The starting design was a 69-residue helical minibinder that sat against the strands and neighbouring loops of its target, a DUF1934 domain-containing protein from Bacillaceae. All structures and binding outcomes described here were computed, and none was measured.

Target sequence: MSVEDKRKPISVLMKTTIRQGDKKEYLSLKGKGNVYVKNGYTYLLFKEIHNDKLNVQTTVKIGEQEATIIRNGDLSMRQIYTVGEKTEGTYRSPYGYWQTSAKTHHCQYEWPANQTSGKLKLKYDYYLQNEPSGTFDVTITIEEENE

Starting binder sequence: MSEREIILALIDKALESIAKMIEHADDDKKEEFKKILEQFKKDRKDGKNLKELLKELYKFIAYLMAALI

Backbone model:
Amino acid sequence: MSVEDKRKPISVLMKTTIRQGDKKEYLSLKGKGNVYVKNGYTYLLFKEIHNDKLNVQTTVKIGEQEATIIRNGDLSMRQIYTVGEKTEGTYRSPYGYWQTSAKTHHCQYEWPANQTSGKLKLKYDYYLQNEPSGTFDVTITIEEENE
Amino acid sequence: MSEREIILALIDKALESIAKMIEHADDDKKEEFKKILEQFKKDRKDGKNLKELLKELYKFIAYLMAALI
């Protein structure tokens, strides 16, 4: 991965496990876009793939022990995830507006040298309108697109 | 304003939001989500354990936010 702001095309597979009491749900989301590095941060910029029902662009800013996810388009969302802290966020869509927060337990990013793929693992307790709303375990797999 | 009136207003807003979010779900999941919504509506009519109902509504919204939009 170049450290000189050169953008590289990627595909993204985001897998989420949600635990709410005894209930456990598995979700997946695909995207296509680009990765680049600037000022020590890794940025993923991708379009979410939703069978053409939604138009959402996602930015994931990856730092040390911290990540920020921003979604824009048919909805607006911004959430900071900082390990060891409860950080605030918002979620706005035509269907509702909610104050959110995340108490982040784990945030680890790896992209080994000479590998065409990387991974962000993110685990947090999620709060919606200050109510505990589940534990989220997120893995974002990033694959460099070959031509 | 009474606590009960506030909770009921929040429940009704959450129910409306869920109904709108479900309309954008895939057809195979939409029917399942509609059944869940109908149970929430029945629990709302019962008027029992409203604080717990609101918590369950928020859990479902958090799930939908990740699953659908």

The binder's third helix supplied most of the interface, lying across the target's Tyr91, Trp98, Tyr126 and Leu128 and reaching its polar Gln20, Glu25 and Glu131. The first helix gathered around the target's loop residue Tyr95, whose backbone formed a hydrogen bond with binder Ser17. Each variant was built on the best design so far, called the baseline.

## Variant 1: S17D+Y58H

S17D+Y58H was predicted to weaken binding greatly. Binder Ser17 had rested against target Trp98, and binder Tyr58 against target Leu128, Gln129 and Glu131. The variant could not be placed reliably, so its contacts were unknown. Burying a charged aspartate may have been costly, but neither substitution was tested alone.

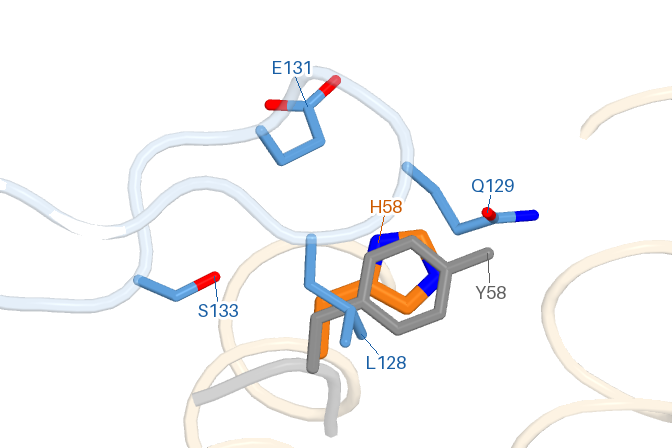
Y58H is shown near target Leu128, Gln129 and Glu131, with the old side chain gray, the new one orange and target residues blue. Only one of the repeated predictions is pictured each time, with dashes for its possible hydrogen bonds; the discussion ignores those that don't recur across predictions.

## Variant 2: M21I+I61V

Modelled binding after M21I+I61V fell below the baseline. Binder Ile21 only grazed target Tyr95, where methionine had packed, while Val61 still met target Trp98 and Leu128. The binder's terminal Ile69 also lost contacts. The shorter side chains may have filled this aromatic surface less well.

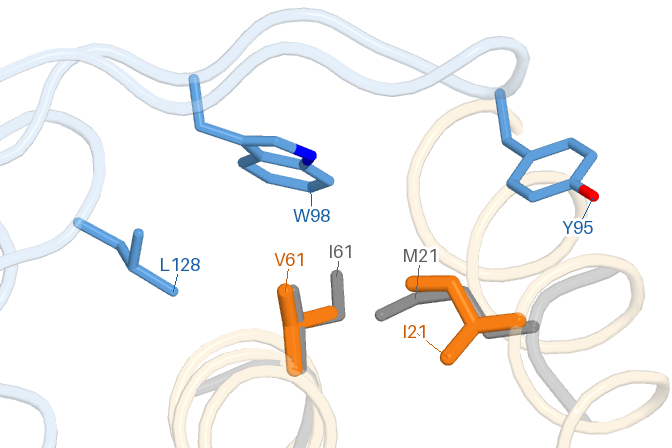
M21I+I61V is shown with target Tyr95, Trp98 and Leu128.

## Variant 3: K59E+Y63W

With K59E+Y63W, the binder was predicted to hold the target less firmly. Both positions kept their partners, so local contacts did not explain the drop. Elsewhere, binder Lys55 parted from target Glu131, and binder Ile69 lost its links to target Tyr91 and Tyr95.

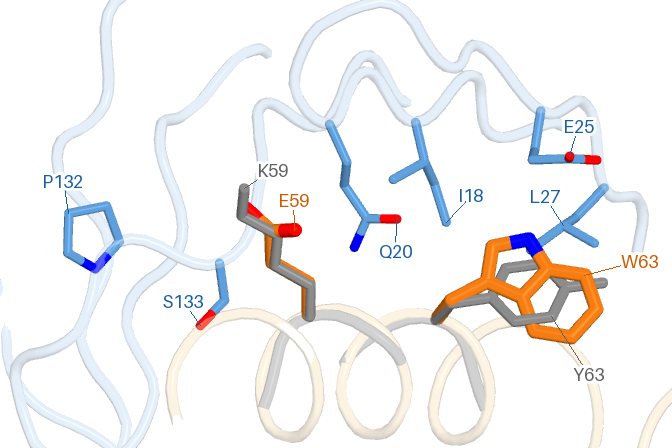
K59E+Y63W is shown with target Gln20, Glu25, Leu27 and Ser133.

## Variant 4: Y58M+Y63M

The expected effect of Y58M+Y63M was weaker binding. Binder Met58 kept tyrosine's partners and added target Trp98, while Met63 traded target Leu27 for Ile18. Binder Lys55 again left target Glu131, and Ile69 lost its hydrogen bond to target Tyr91. Flexible methionines may have cost more to hold in place than the rings they replaced.

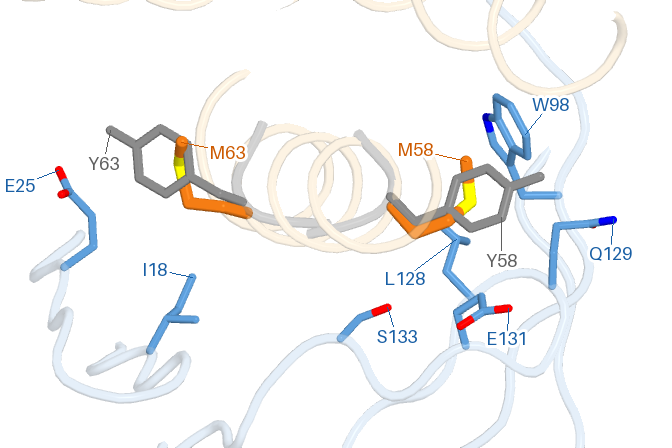
Y58M+Y63M is shown with target Ile18, Glu25, Trp98 and Leu128.

## Variant 5: K55R+A62V

Computed binding rose after K55R+A62V, and this variant became the baseline. Binder Ala62 had touched only target Tyr126, whereas valine also reached Leu128, Ser133 and Phe136, apparently filling a largely hydrophobic hollow with its extra methyl groups. Binder Arg55 added a salt bridge to target Glu131, against which lysine had merely packed. Either substitution, or both, could have produced the gain.

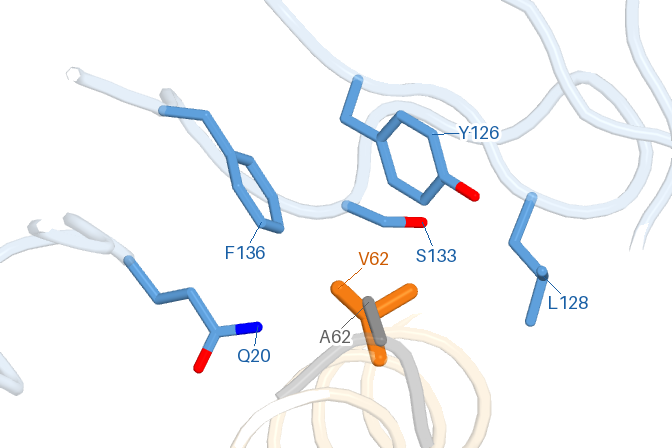
A62V is shown with target Tyr126, Leu128, Ser133 and Phe136.

## Variant 6: V62W+A66V

With V62W+A66V, the binder's predicted grip was far weaker, and its pose changed. Binder Trp62 lay against target Ile18 and Gln20, away from valine's hollow. Binder position 66, which had brushed target Ile18 and Leu27, now met Leu75, Pro94 and Tyr95. Tryptophan was probably too large for the hollow and displaced the helix.

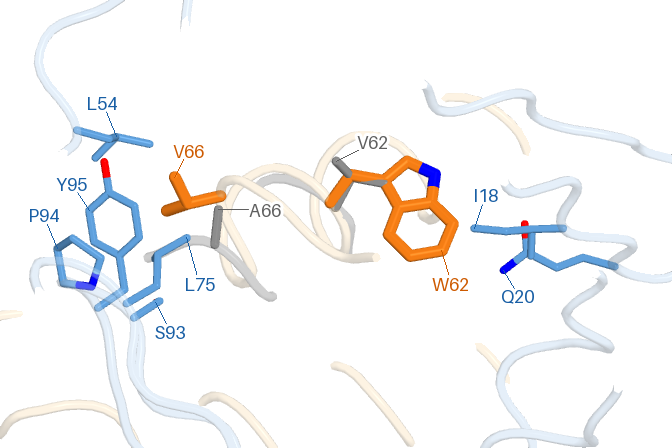
V62W+A66V is shown near target Ile18, Gln20, Leu75 and Tyr95, with the old binder laid onto the new pose.

## Variant 7: R55K+M65S

R55K+M65S was predicted to weaken binding. The pose shifted, and binder Lys55 had no stable partner in place of target Glu131. Binder Met65 had covered target Tyr91, Trp98 and Leu128, while serine instead touched Tyr126 and hydrogen-bonded to Ser133. Losing both a salt bridge and a long side chain may have let the helix slide.

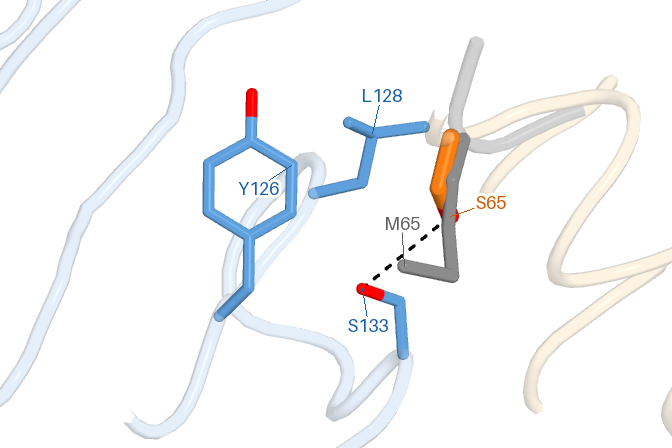
M65S is shown near target Tyr126, Leu128 and Ser133, with the old binder laid onto the new pose.

## Variant 8: M65E+A67I

In the model, binding moved upward after M65E+A67I, and both substitutions were carried forward. Binder Glu65 gave up some of methionine's packing but stayed against target Tyr91 and hydrogen-bonded to Ser93, suggesting that a polar tip could find partners among these aromatics. Binder Ile67 met target Glu25, whereas alanine had only skimmed Leu27. A salt bridge also appeared between binder Lys51 and target Glu131, so the gain had several possible sources.

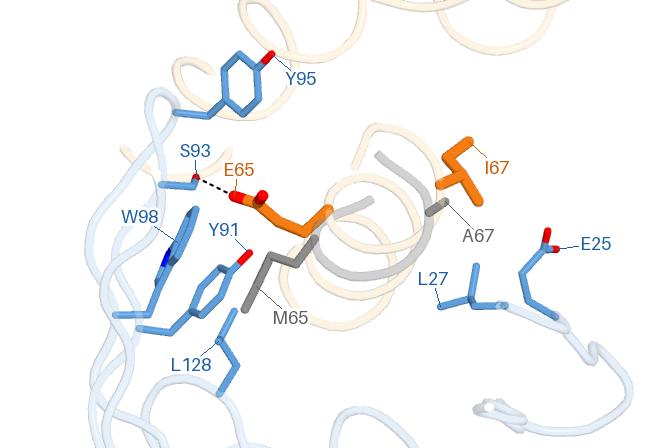
M65E+A67I is shown with target Glu25, Leu27, Tyr91 and Ser93.

## Variant 9: K51R+K59L

With K51R+K59L, the binder was expected to hold the target much less firmly. Binder position 51 lost its salt bridge to target Glu131, while Leu59 preserved lysine's contacts with target Gln20 and Ser133. New hydrogen bonds even formed elsewhere, so the contacts did not account for so large a decline.

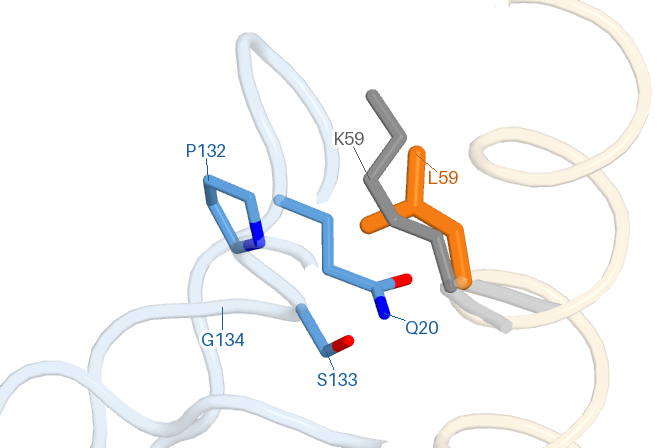
K59L is shown with target Gln20, Pro132 and Ser133.

## Variant 10: K20M+I69Q

K20M+I69Q strengthened predicted binding and became the new baseline. Binder Met20 settled against target Tyr95, which lysine had scarcely reached. Binder Gln69 kept isoleucine's contact with target Leu75 and added hydrogen bonds to Arg71 and Tyr91. Methionine against a ring and an amide beside polar groups were both plausible contributors, and the gain came despite the loss of binder Lys51's salt bridge.

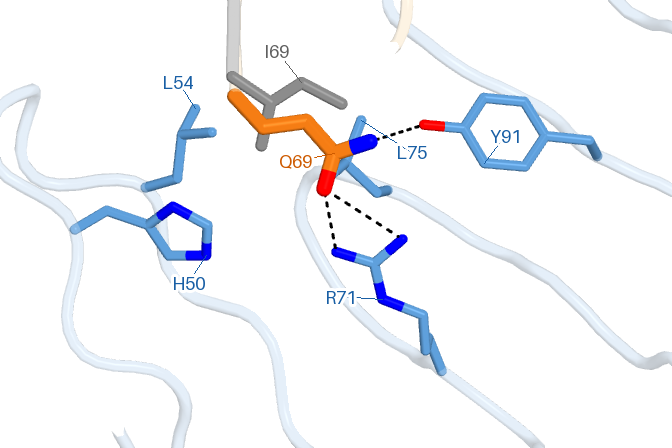
I69Q is shown with target Arg71, Leu75 and Tyr91.

## Variant 11: M21Y+L68P

Modelled binding after M21Y+L68P dropped far below the baseline. Binder Met21 and Leu68 had both leaned on target Tyr95, and no dependable arrangement emerged for their replacements. Proline, lacking a backbone amide hydrogen, could have distorted the end of the third helix, or tyrosine could have crowded the target's loop.

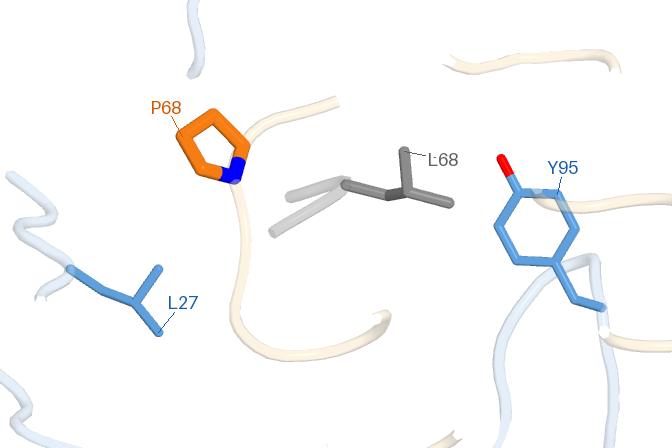
L68P is shown near target Leu27 and Tyr95, with the variant laid onto the earlier design's pose.

## Variant 12: Y58L+Y63L

With Y58L+Y63L, the modelled binder held on about as firmly, and the baseline stayed. Binder Leu58 retained target Leu128 and Glu131 and exchanged Gln129 for Trp98, while Leu63 still met target Glu25. Other contacts came and went. Neither aromatic ring appeared essential when leucine stood in.

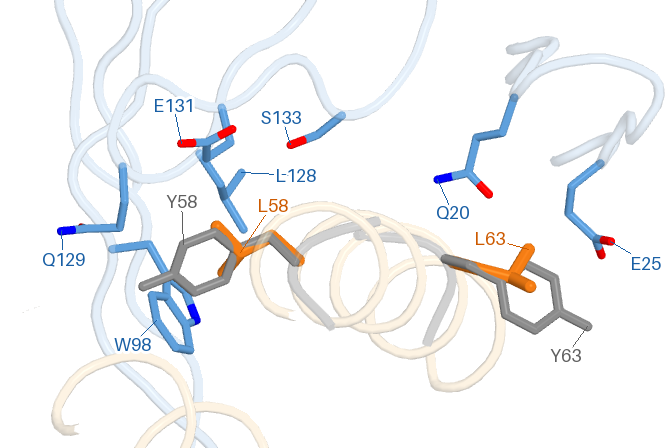
Y58L+Y63L is shown with target Glu25, Trp98, Leu128 and Glu131.

## Variant 13: Y58L+K59A

Y58L+K59A was predicted to leave binding about unchanged and was not kept. Binder Leu58 behaved as before. Binder Ala59 lost lysine's packing against target Gln20 and Ser133 but preserved the backbone hydrogen bond to Gln20. Such a bond needs no long side chain, which may explain the tolerance.

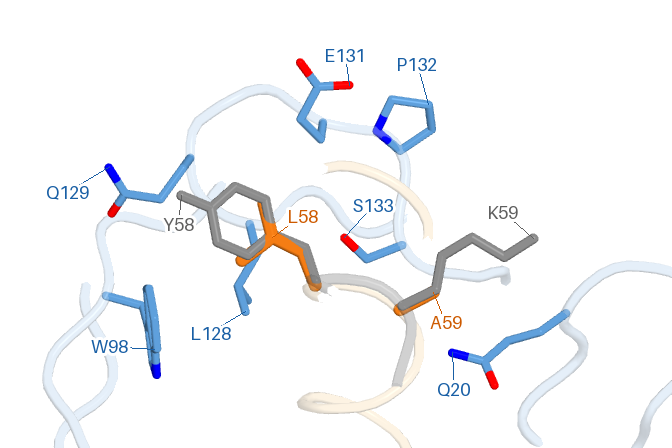
Y58L+K59A is shown with target Gln20, Trp98, Leu128 and Ser133.

## Variant 14: Y58W+I61L

Computed binding fell steeply after Y58W+I61L. Binder Trp58 added target Trp98 to tyrosine's partners, but position 61 lost target Leu128, and binder Glu65 lost a hydrogen bond it had made to target Trp98 in the baseline. The larger ring, leucine's different branching, or both may have upset a close fit.

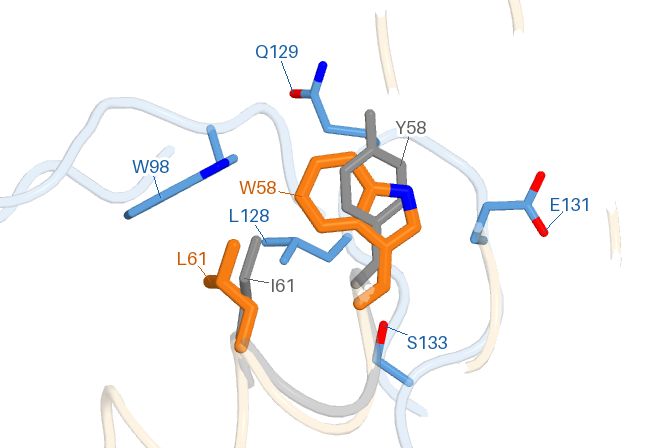
Y58W+I61L is shown with target Trp98, Leu128, Gln129 and Glu131.

## Variant 15: L10E+Y58L

With L10E+Y58L, the predicted hold was about the same, and the baseline stood. Binder Glu10 hydrogen-bonded to target Gln129, where leucine had made no lasting contact, and Leu58 kept tyrosine's partners. Binder Gln69 also gained a backbone hydrogen bond to target His50. These bonds may have done little more than replace bonds to water.

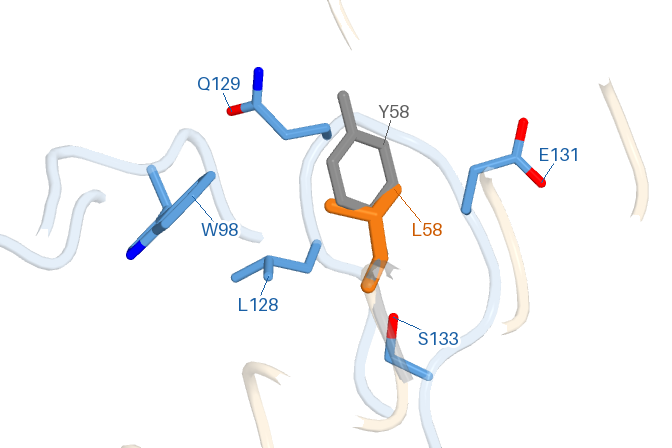
Y58L is shown with target Leu128, Gln129 and Glu131.

## Variant 16: H24D+Y63L

H24D+Y63L left expected binding roughly unchanged and was not carried forward. Binder Asp24 kept histidine's packing against target Tyr95 and added a hydrogen bond to it, while Leu63 remained on target Glu25. The cost of stripping water from aspartate may have offset the new bond.

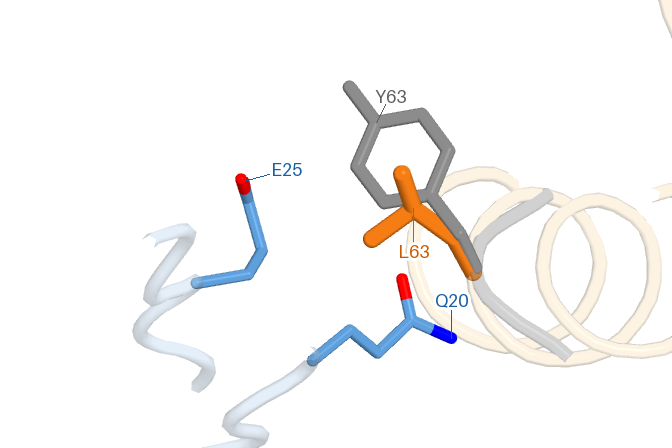
Y63L is shown with target Gln20 and Glu25.

## Variant 17: S17N+V62N

In the model, binding moved sharply downward after S17N+V62N, and no trustworthy pose was found. Asparagine would have brought a polar amide into the hollow where binder Val62 met target Tyr126, Leu128 and Phe136. It may also have been too large to replace binder Ser17 beside the target's Tyr95 backbone, as aspartate may have been earlier.

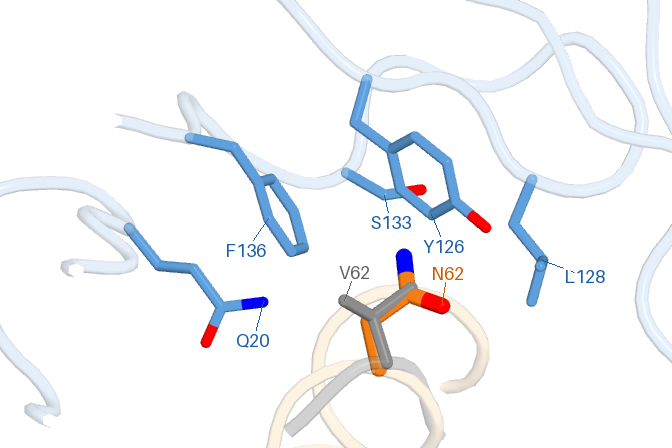
V62N is shown near target Tyr126, Leu128 and Phe136, with the variant laid onto the earlier design's pose.

## The resulting design

The best design was variant 10, which carried K20M+K55R+A62V+M65E+A67I+I69Q and was predicted to bind far better than the start.

Final binder sequence: MSEREIILALIDKALESIAMMIEHADDDKKEEFKKILEQFKKDRKDGKNLKELLRELYKFIVYLEAILQ

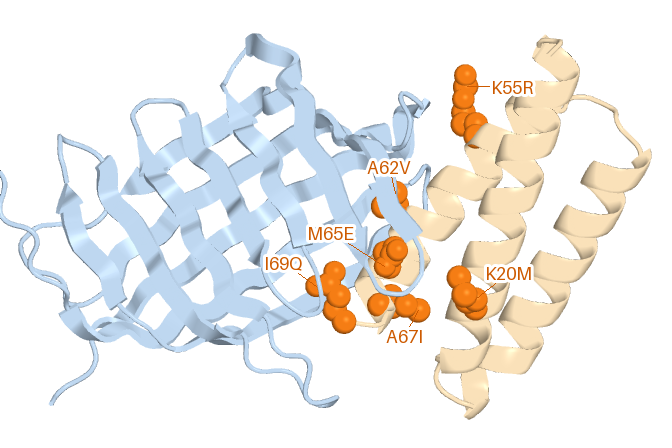
The final complex is shown with the target pale blue, the binder pale orange and the side chains that differ from the start as orange spheres.

Because substitutions came in pairs, the preferences of single positions remained inferences. At the centre, the predictions favored compact, branched hydrophobic residues: binder Ile61 against target Trp98 and Leu128, and binder Val62 among target Tyr126, Leu128 and Phe136. Around target Tyr95, they favored a small serine at binder position 17, methionines at 20 and 21, and leucine at 68.

Beside this core, they favored long polar side chains with matching partners: binder Arg55 for target Glu131, binder Glu65 for target Ser93 and Trp98, and binder Gln69 for target Arg71 and Tyr91. Binder Ile67 added packing against target Glu25. Binder positions 58 and 63 accepted tyrosine or leucine, and 59 accepted lysine or alanine.

The predictions disfavored binders with a larger residue at 17, tryptophan at 58, 62 or 63, asparagine at 62, glutamate or leucine at 59, or proline at 68, as well as every tested replacement of Met21 or Ile61. Overall, they favored a snug hydrophobic centre with well-matched polar neighbours, and extra contacts alone did not reliably improve predicted binding.